# A nanobody against a cupin domain-containing protein

The starting design is a nanobody (VHH) set against a cupin domain-containing protein from Pseudomonadota. All structures and binding effects here are computed, and none is measured.

Target: MKVAFNAGGRVGIWECQPGGWPVVDRPDTEIAYILSGVADITDSDGIVRTISGGDMLILPPGWSGRWDVKETVRKFYAIY

Starting nanobody: QVQLVESGGGSVQAGGSLRLSCAASGNTRSLQVVGWFRQGPGKEREGVASIFPKVGETYYTDSVKGRFTISQDNAKNTIYLQMNSLKPEDTAMYFCAGSLYAQGPGLFPDDVDYWGRGTQVTVSS

Folding the sequences together gives this model.
């Protein structure tokens, strides 16, 4: 797992094995391109979106929800 | 910024208990996840336990499950690690750590934004 941080934002390549975790009130925007793997993203209203390789994901400021990784995910992401 | 200060380390015999404290100060509401890492002699720093303070969800590495408990006191901005049934292999420098972002089930070293200075735990046989 590798994270890069620079002035004005963060970019990196991230890898996560199966598992789930909460996100509460994101402070920033995350934009991610999913390189491989499968995850479910559940919004605070309970709507589930499944993402996999080739998908783009945008998580805006204030977003709350949950990640559930089903198959190891690799992503290229930027947080700003 | 956030500062993390550990306390409660020391020496105990195998089978004993210790409670570590991590006092957080500064912009502590910015933390999405807080936890404990440890580094034994000649070893890489490894995650031990973490908690997502805003919801209370906790995670543990397998070697400490059932023996260690992470908890929080939000009024004091303090995270605790209760370590029971200690073994010599638990001997390590223990670090409090925090991250601004929730990027996995628990807290991983590459995601840490703030590290404490560490507190030594030594378990003799």
């Amino acid at each position: 797992m590798k994270v890069a941080f620079n002035a004005g934002g963060r970019v990196g390549i991230w890898e996560c094995q199966p598992g789930g975790w909460p996100v509460v009130d994101r402070p920033d925007t995350e934009i991610a391109y999913i390189l491989s793997g499968v995850a479910d993203i559940t919004d605070s209203d309970g709507i589930v979106r499944t993402i996999s390789g080739g998908d783009m994901l945008i998580l805006p400021p204030g977003w709350s929800g949950r990640w559930d990784v089903k198959e190891t995910v690799r992503k290229f992401y930027a947080i700003y | 910024q956030v500062q993390l200060v550990e306390s409660g380390g020391g020496s105990v015999q195998a089978g004993g208990s210790l409670r570590l404290s991590c006092a957080a100060s500064g912009n502590t509401r910015s933390l999405q996840v807080v936890g404990w890492f440890r580094q034994g002699p000649g070893k890489e720093r490894e995650g031990v336990a973490s908690i997502f303070p805003k919801v209370g969800e906790t995670y543990y590495t397998d070697s400490v499950k059932g023996r260690f408990t992470i908890s929080q006191d939000n009024a004091k901005n303090t995270i605790y690690l209760q370590m029971n049934s200690l073994k010599p292999e638990d001997t390590a420098m223990y670090f409090c750590a925090g991250s601004l972002y929730a990027q996995g089930p628990g807290l991983f070293p590459d995601d840490v934004d703030y590290w404490g200075r560490g507190t030594q735990v030594t378990v003799s046989s």

Numbering is sequential along each chain, not an antibody scheme. The nanobody's CDR2 lies along the target's G20 to V24 stretch, with CDR1 beside V24. CDR3 reaches the target's W21 and spreads across R10, W14, C16 and I79.

Each design makes substitutions in the nanobody and is compared with the template, the best design so far.

## Contacts across the three loops

Design 1 changes Q to N at position 32, F to P at 52 and D to T at 111. Q32 hydrogen-bonds to the target's V24 backbone, F52 packs against W21 and P22, and D111 grazes M1. Predicted binding is weaker. T111 engages the target's M1 and R10, but the lost contacts at 32 and 52 probably outweigh this.

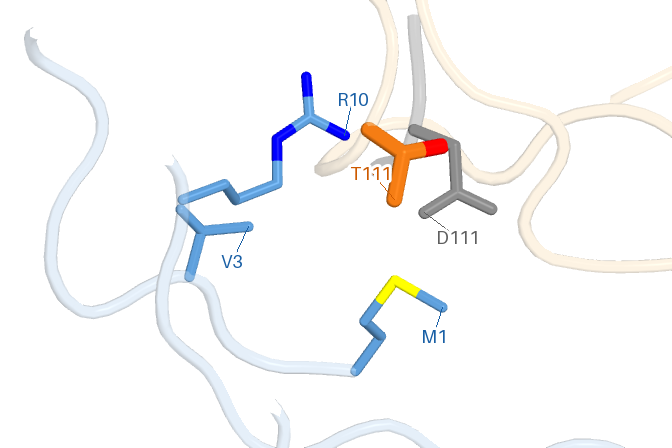
Position 111, D to T, near the target's M1, V3 and R10, with the old side chain gray, the new one orange and target residues blue. These views use one predicted model apiece and draw its polar contacts as dashes; the discussion ignores those that don't recur across predictions.

Design 2 changes A to S at position 102 and F to N at 108. The A102 backbone bonds to the target's W21, while F108 has no lasting contact. Computed binding holds steady. S102 adds a hydrogen bond to the target's P22 backbone, and N108 stays clear.

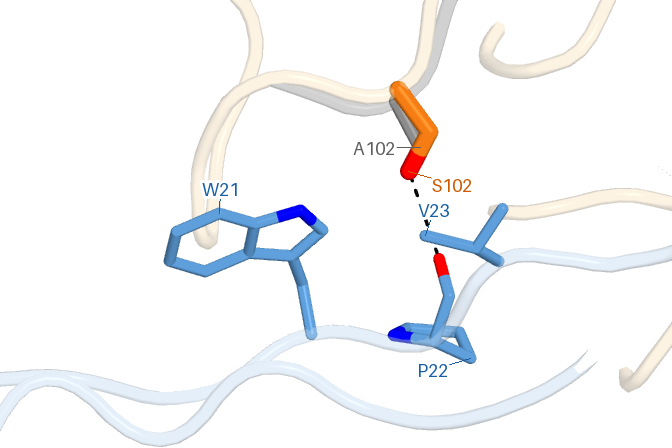
Position 102, A to S, with the target's W21, P22 and V23.

Design 3 changes Q to I at position 32, Y to F at 101 and D to N at 113. Q32 bonds to the target's V24, Y101 packs against R10 and I79 and bonds to D28, and D113 brushes R10. The modelled interface deteriorates. None of the new residues holds a contact, possibly because I32 and F101 lack hydrogen-bonding side chains.

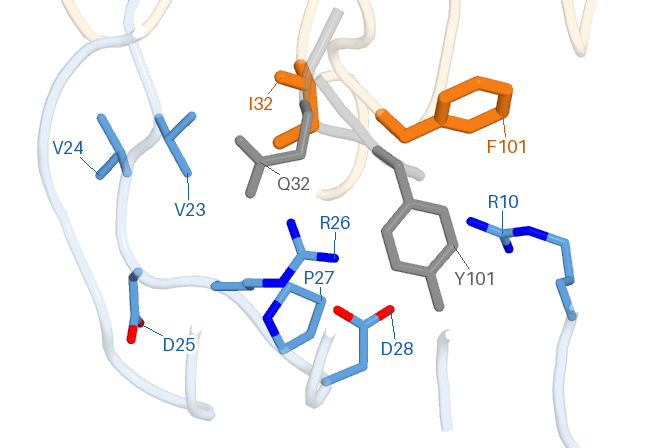
Y to F at 101 and Q to I at 32, with the target's R10 and V23 through D28.

Design 4 changes only A to S at position 102, next to the target's W21. Predicted affinity is essentially unchanged. The hydroxyl again bonds to the target's P22 backbone, perhaps merely replacing bonds to water.

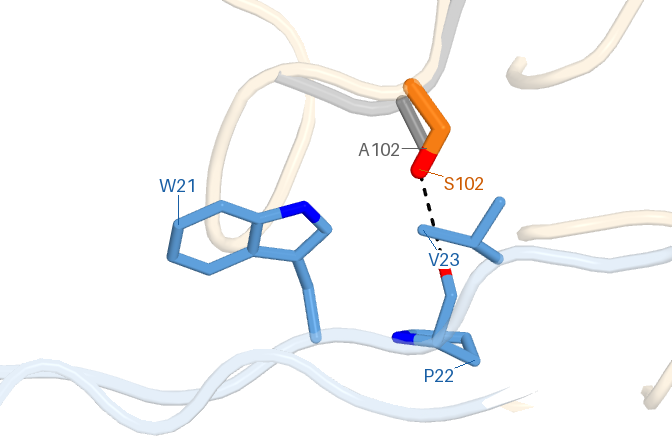
Position 102, A to S, beside the target's W21 through V23.

## CDR2 and the target's P22

Design 5 changes E to Q at position 57 and D to Q at 111. E57 rests on the target's P22 and forms a salt bridge with R66, while D111 grazes M1. Computed binding goes down. Q57 bonds to the target's G20 backbone, the nanobody's Y59 loses its own bond there, and Q111 only skims R10 and W14. The missing salt bridge is a plausible cause.

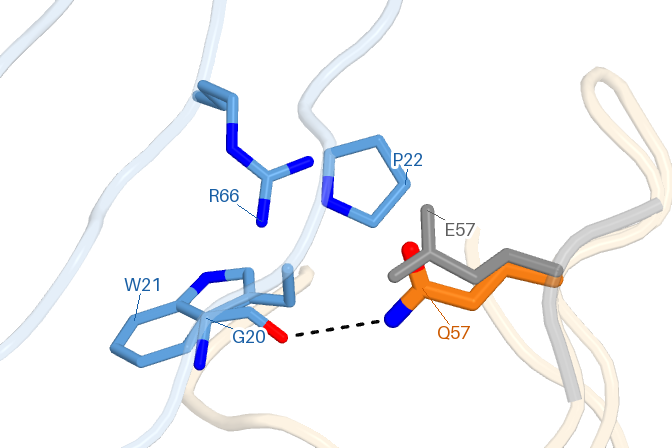
Position 57, E to Q, with the target's G20, W21, P22 and R66.

Design 6 changes F to I at position 52, whose ring lies against the target's W21 and P22. This is expected to hurt. I52 reaches only P22, and the nanobody's V55 and Y59 lose contacts too. A flat aromatic ring probably fits this tryptophan and proline surface better than a branched chain.

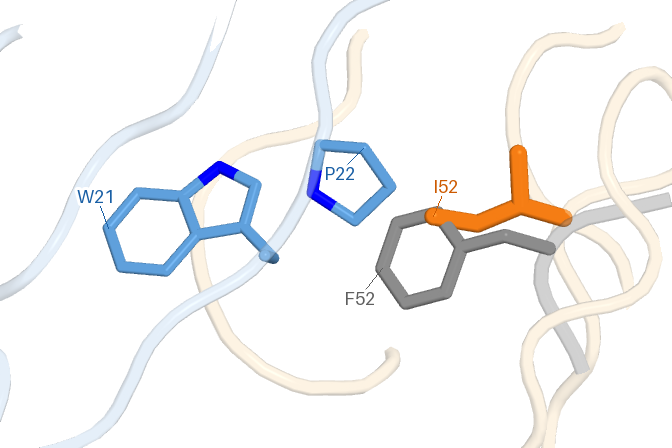
Position 52, F to I, with the target's W21 and P22.

## CDR1 and the target's V24 to P27

Design 7 changes Q to R at position 32, which bonds to the target's V24 backbone. Predicted affinity increases, and this becomes the template. R32 bonds to the backbones of both V24 and D25 and packs against P27, probably thanks to its length and multiple hydrogen-bond donors. The nanobody's Q103 and D113 also gain bonds, to R10 and N6 respectively.

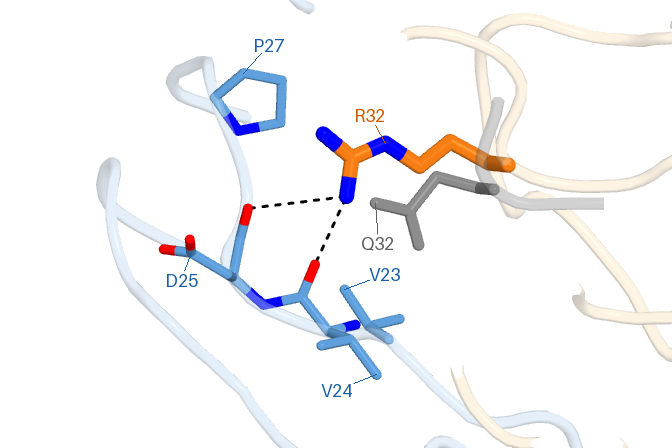
Position 32, Q to R, with the target's V23, V24, D25 and P27.

Design 8 changes R to N at position 32, which spans the target's V24, D25 and P27. Predicted affinity decreases. N32 keeps only the V24 bond, apparently too short for the rest, and CDR3 loses bonds to the target's R10.

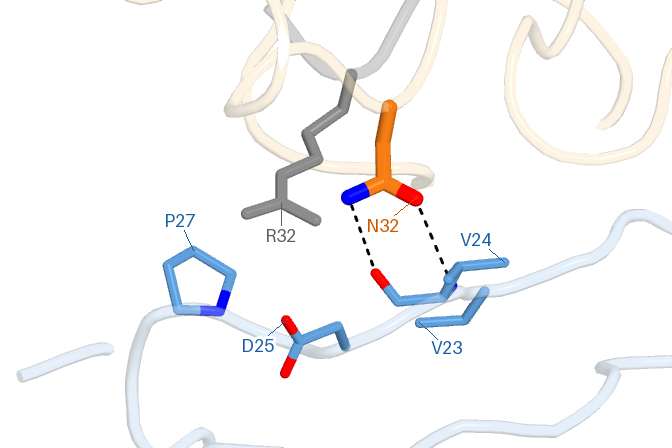
Position 32, R to N, with the target's V23, V24, D25 and P27.

## CDR2 and CDR3 around the target's W21

Design 9 changes F to L at position 52, Y to R at 59 and P to H at 105. F52 covers the target's W21 and P22, Y59 bonds to the G20 backbone, and P105 sits against C16, G19 and W21. Predicted binding is much weaker. The nanobody cannot be placed reliably, so the new contacts and the cause are unknown.

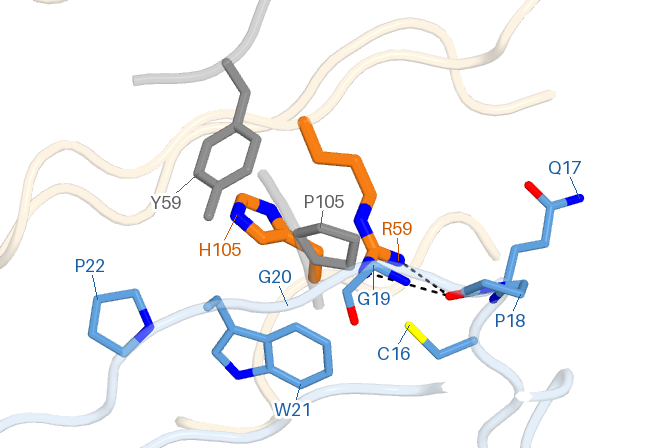
Y to R at 59 and P to H at 105, with the target's C16 through P22.

Design 10 changes F to L at position 52 and G to S at 104. F52 packs against the target's W21 and P22, and G104 brushes W21. The modelled interface deteriorates sharply. S104 presses on W21, L52 hardly reaches either residue, and E57 loses its salt bridge to the target's R66. Either the missing ring or crowding at 104 could be responsible.

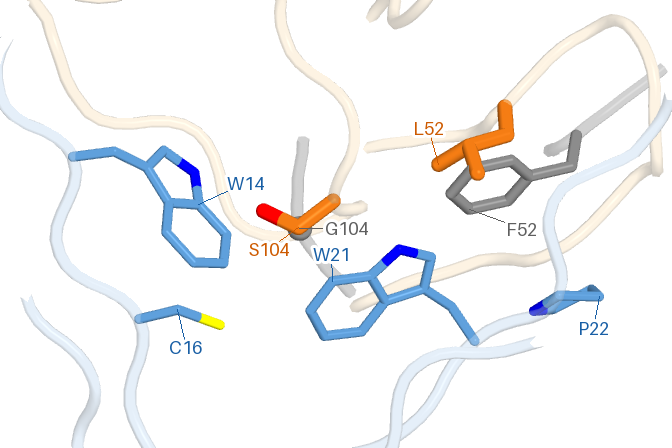
F to L at 52 and G to S at 104, with the target's W14, C16, W21 and P22.

Design 11 changes D to A at position 110, in light contact with the target's V3. Computed binding stays level. A110 makes no lasting contact, suggesting a peripheral position.

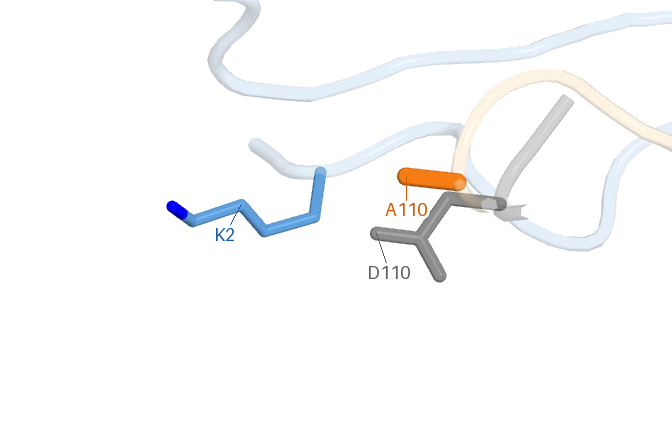
Position 110, D to A, with the target's K2.

Design 12 changes A to S at position 102, P to G at 109 and V to Y at 112. Only A102 has a steady contact, its backbone bond to the target's W21. The modelled interface improves, and all three substitutions enter the template. S102 adds packing against the target's V23, and Y59 gains contacts with G20, P22 and R66. G109 and Y112 stay off the target but may reshape CDR3; S102 alone was neutral earlier, so credit cannot be assigned.

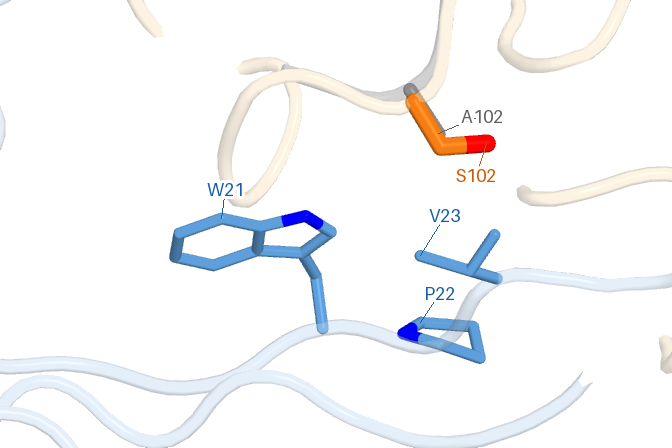
Position 102, A to S, with the target's W21, P22 and V23.

Design 13 changes F to Y at position 52, S to A at 102 and F to P at 108. F52 lies on the target's W21 and P22, S102 contacts W21 and V23, and F108 grazes Q17. Computed binding goes down steeply. Y52 keeps its packing, but A102 loses V23, P108 makes no contact, and R32 loses both bonds to the target's backbone. The added hydroxyl or a proline-constrained loop might shift the fit.

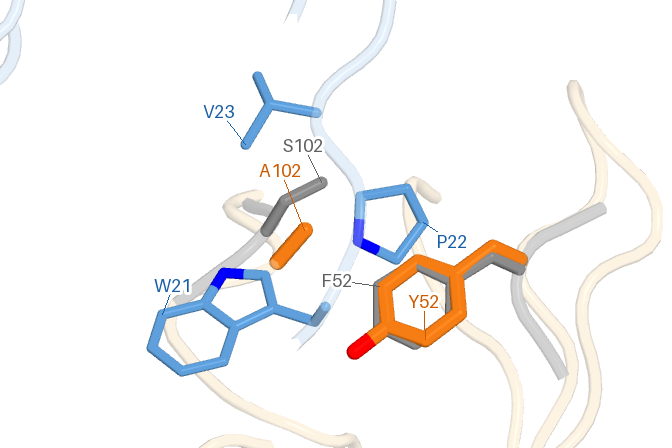
F to Y at 52 and S to A at 102, with the target's W21 through V23.

Design 14 changes P to T at position 53 and Y to N at 59. P53 has no steady contact, whereas Y59 packs against the target's G20 and P22 and bonds to G20 and R66. Predicted binding is stronger, and the template takes both substitutions. T53 stays clear, N59 only brushes G20, and D111 gains a bond to the target's W14 as Q103 loses one. These contacts do not explain the gain.

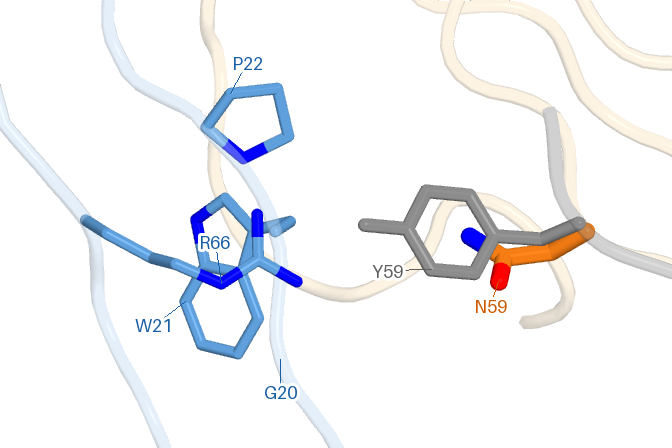
Position 59, Y to N, with the target's G20, W21, P22 and R66.

## The rim and the charged contacts

Design 15 changes S to R at position 30, which has no regular contact with the target. Predicted affinity is about the same. R30 makes none either and probably faces solvent.

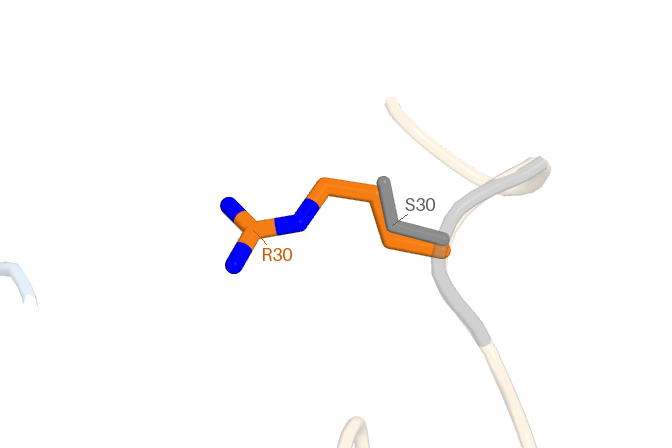
Position 30, S to R, with no target residue near enough to draw.

Design 16 changes D to A at position 110, which in this template lies clear of the target. This is expected to make little difference. A110 just grazes the target's M1, again suggesting a tolerant edge.

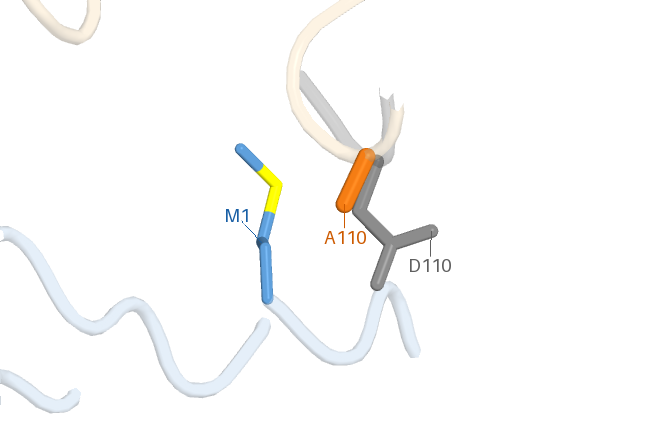
Position 110, D to A, with the target's M1.

Design 17 changes E to F at position 57, F to W at 108 and D to L at 111. E57 rests on the target's P22 and pairs with R66, F108 is free, and D111 bonds to R10 and W14. Predicted affinity decreases greatly. F57 packs against the target's W21 and P22, W108 against C16, and L111 against W14. That packing apparently cannot replace the R66 salt bridge and the W14 hydrogen bond.

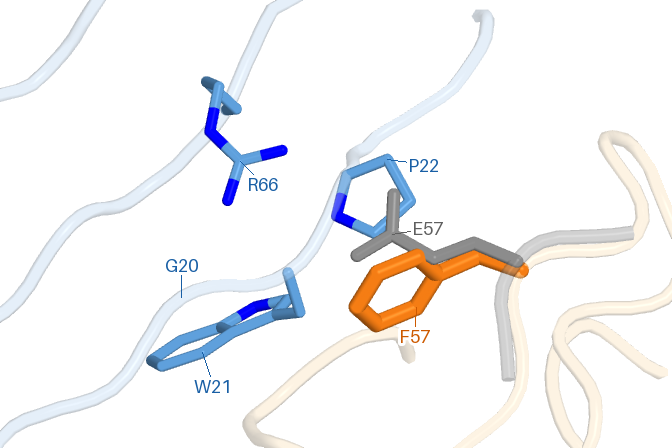
Position 57, E to F, with the target's G20, W21, P22 and R66.

Design 18 changes D to T at position 113, which bonds to the target's N6 and forms a salt bridge with R10. This is expected to hurt badly. T113 loses both contacts, and the nanobody's S102 and Q103 lose bonds to W21 and R10. The carboxylate probably anchors CDR3.

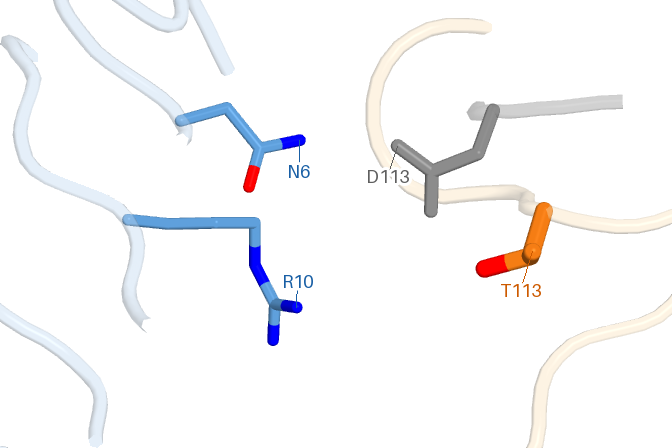
Position 113, D to T, with the target's N6 and R10.

## The whole interface

Design 14 is the best overall, with a confidently modelled interface and much stronger predicted binding than the start. It carries R32, T53, N59, S102, G109 and Y112.

Final nanobody: QVQLVESGGGSVQAGGSLRLSCAASGNTRSLRVVGWFRQGPGKEREGVASIFTKVGETNYTDSVKGRFTISQDNAKNTIYLQMNSLKPEDTAMYFCAGSLYSQGPGLFGDDYDYWGRGTQVTVSS

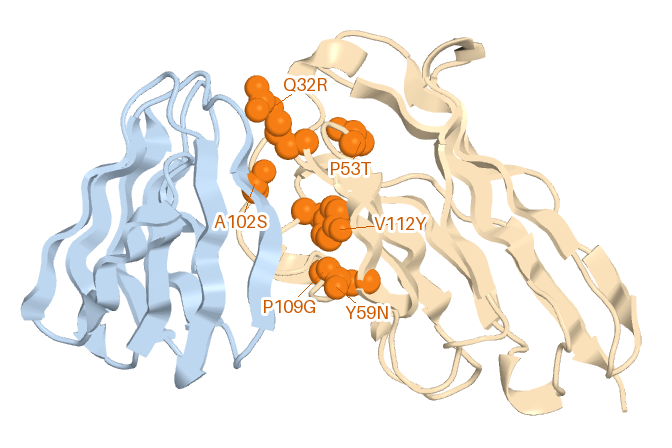
The final complex, with the target pale blue, the nanobody pale orange and side chains that differ from the start as orange spheres.

The predictions favor three nanobody residues most clearly, each isolated by a single substitution: a long, hydrogen-bonding R32 along the target's V24 to P27, an aromatic F52 on W21 and P22, and an acidic D113 at N6 and R10.

With less certainty, they favor E57 opposite the target's R66, Y101 on R10 and I79, P105 on C16 and W21, and D111 at W14. A small A or S suits position 102. The nanobody's K54, V55 and Q103 also make contacts but are untested, while positions 30 and 110 tolerate the substitutions tried.

The predictions argue against shortening R32, replacing F52, neutralizing D113, or trading the acids at 57 and 111 for hydrophobic bulk.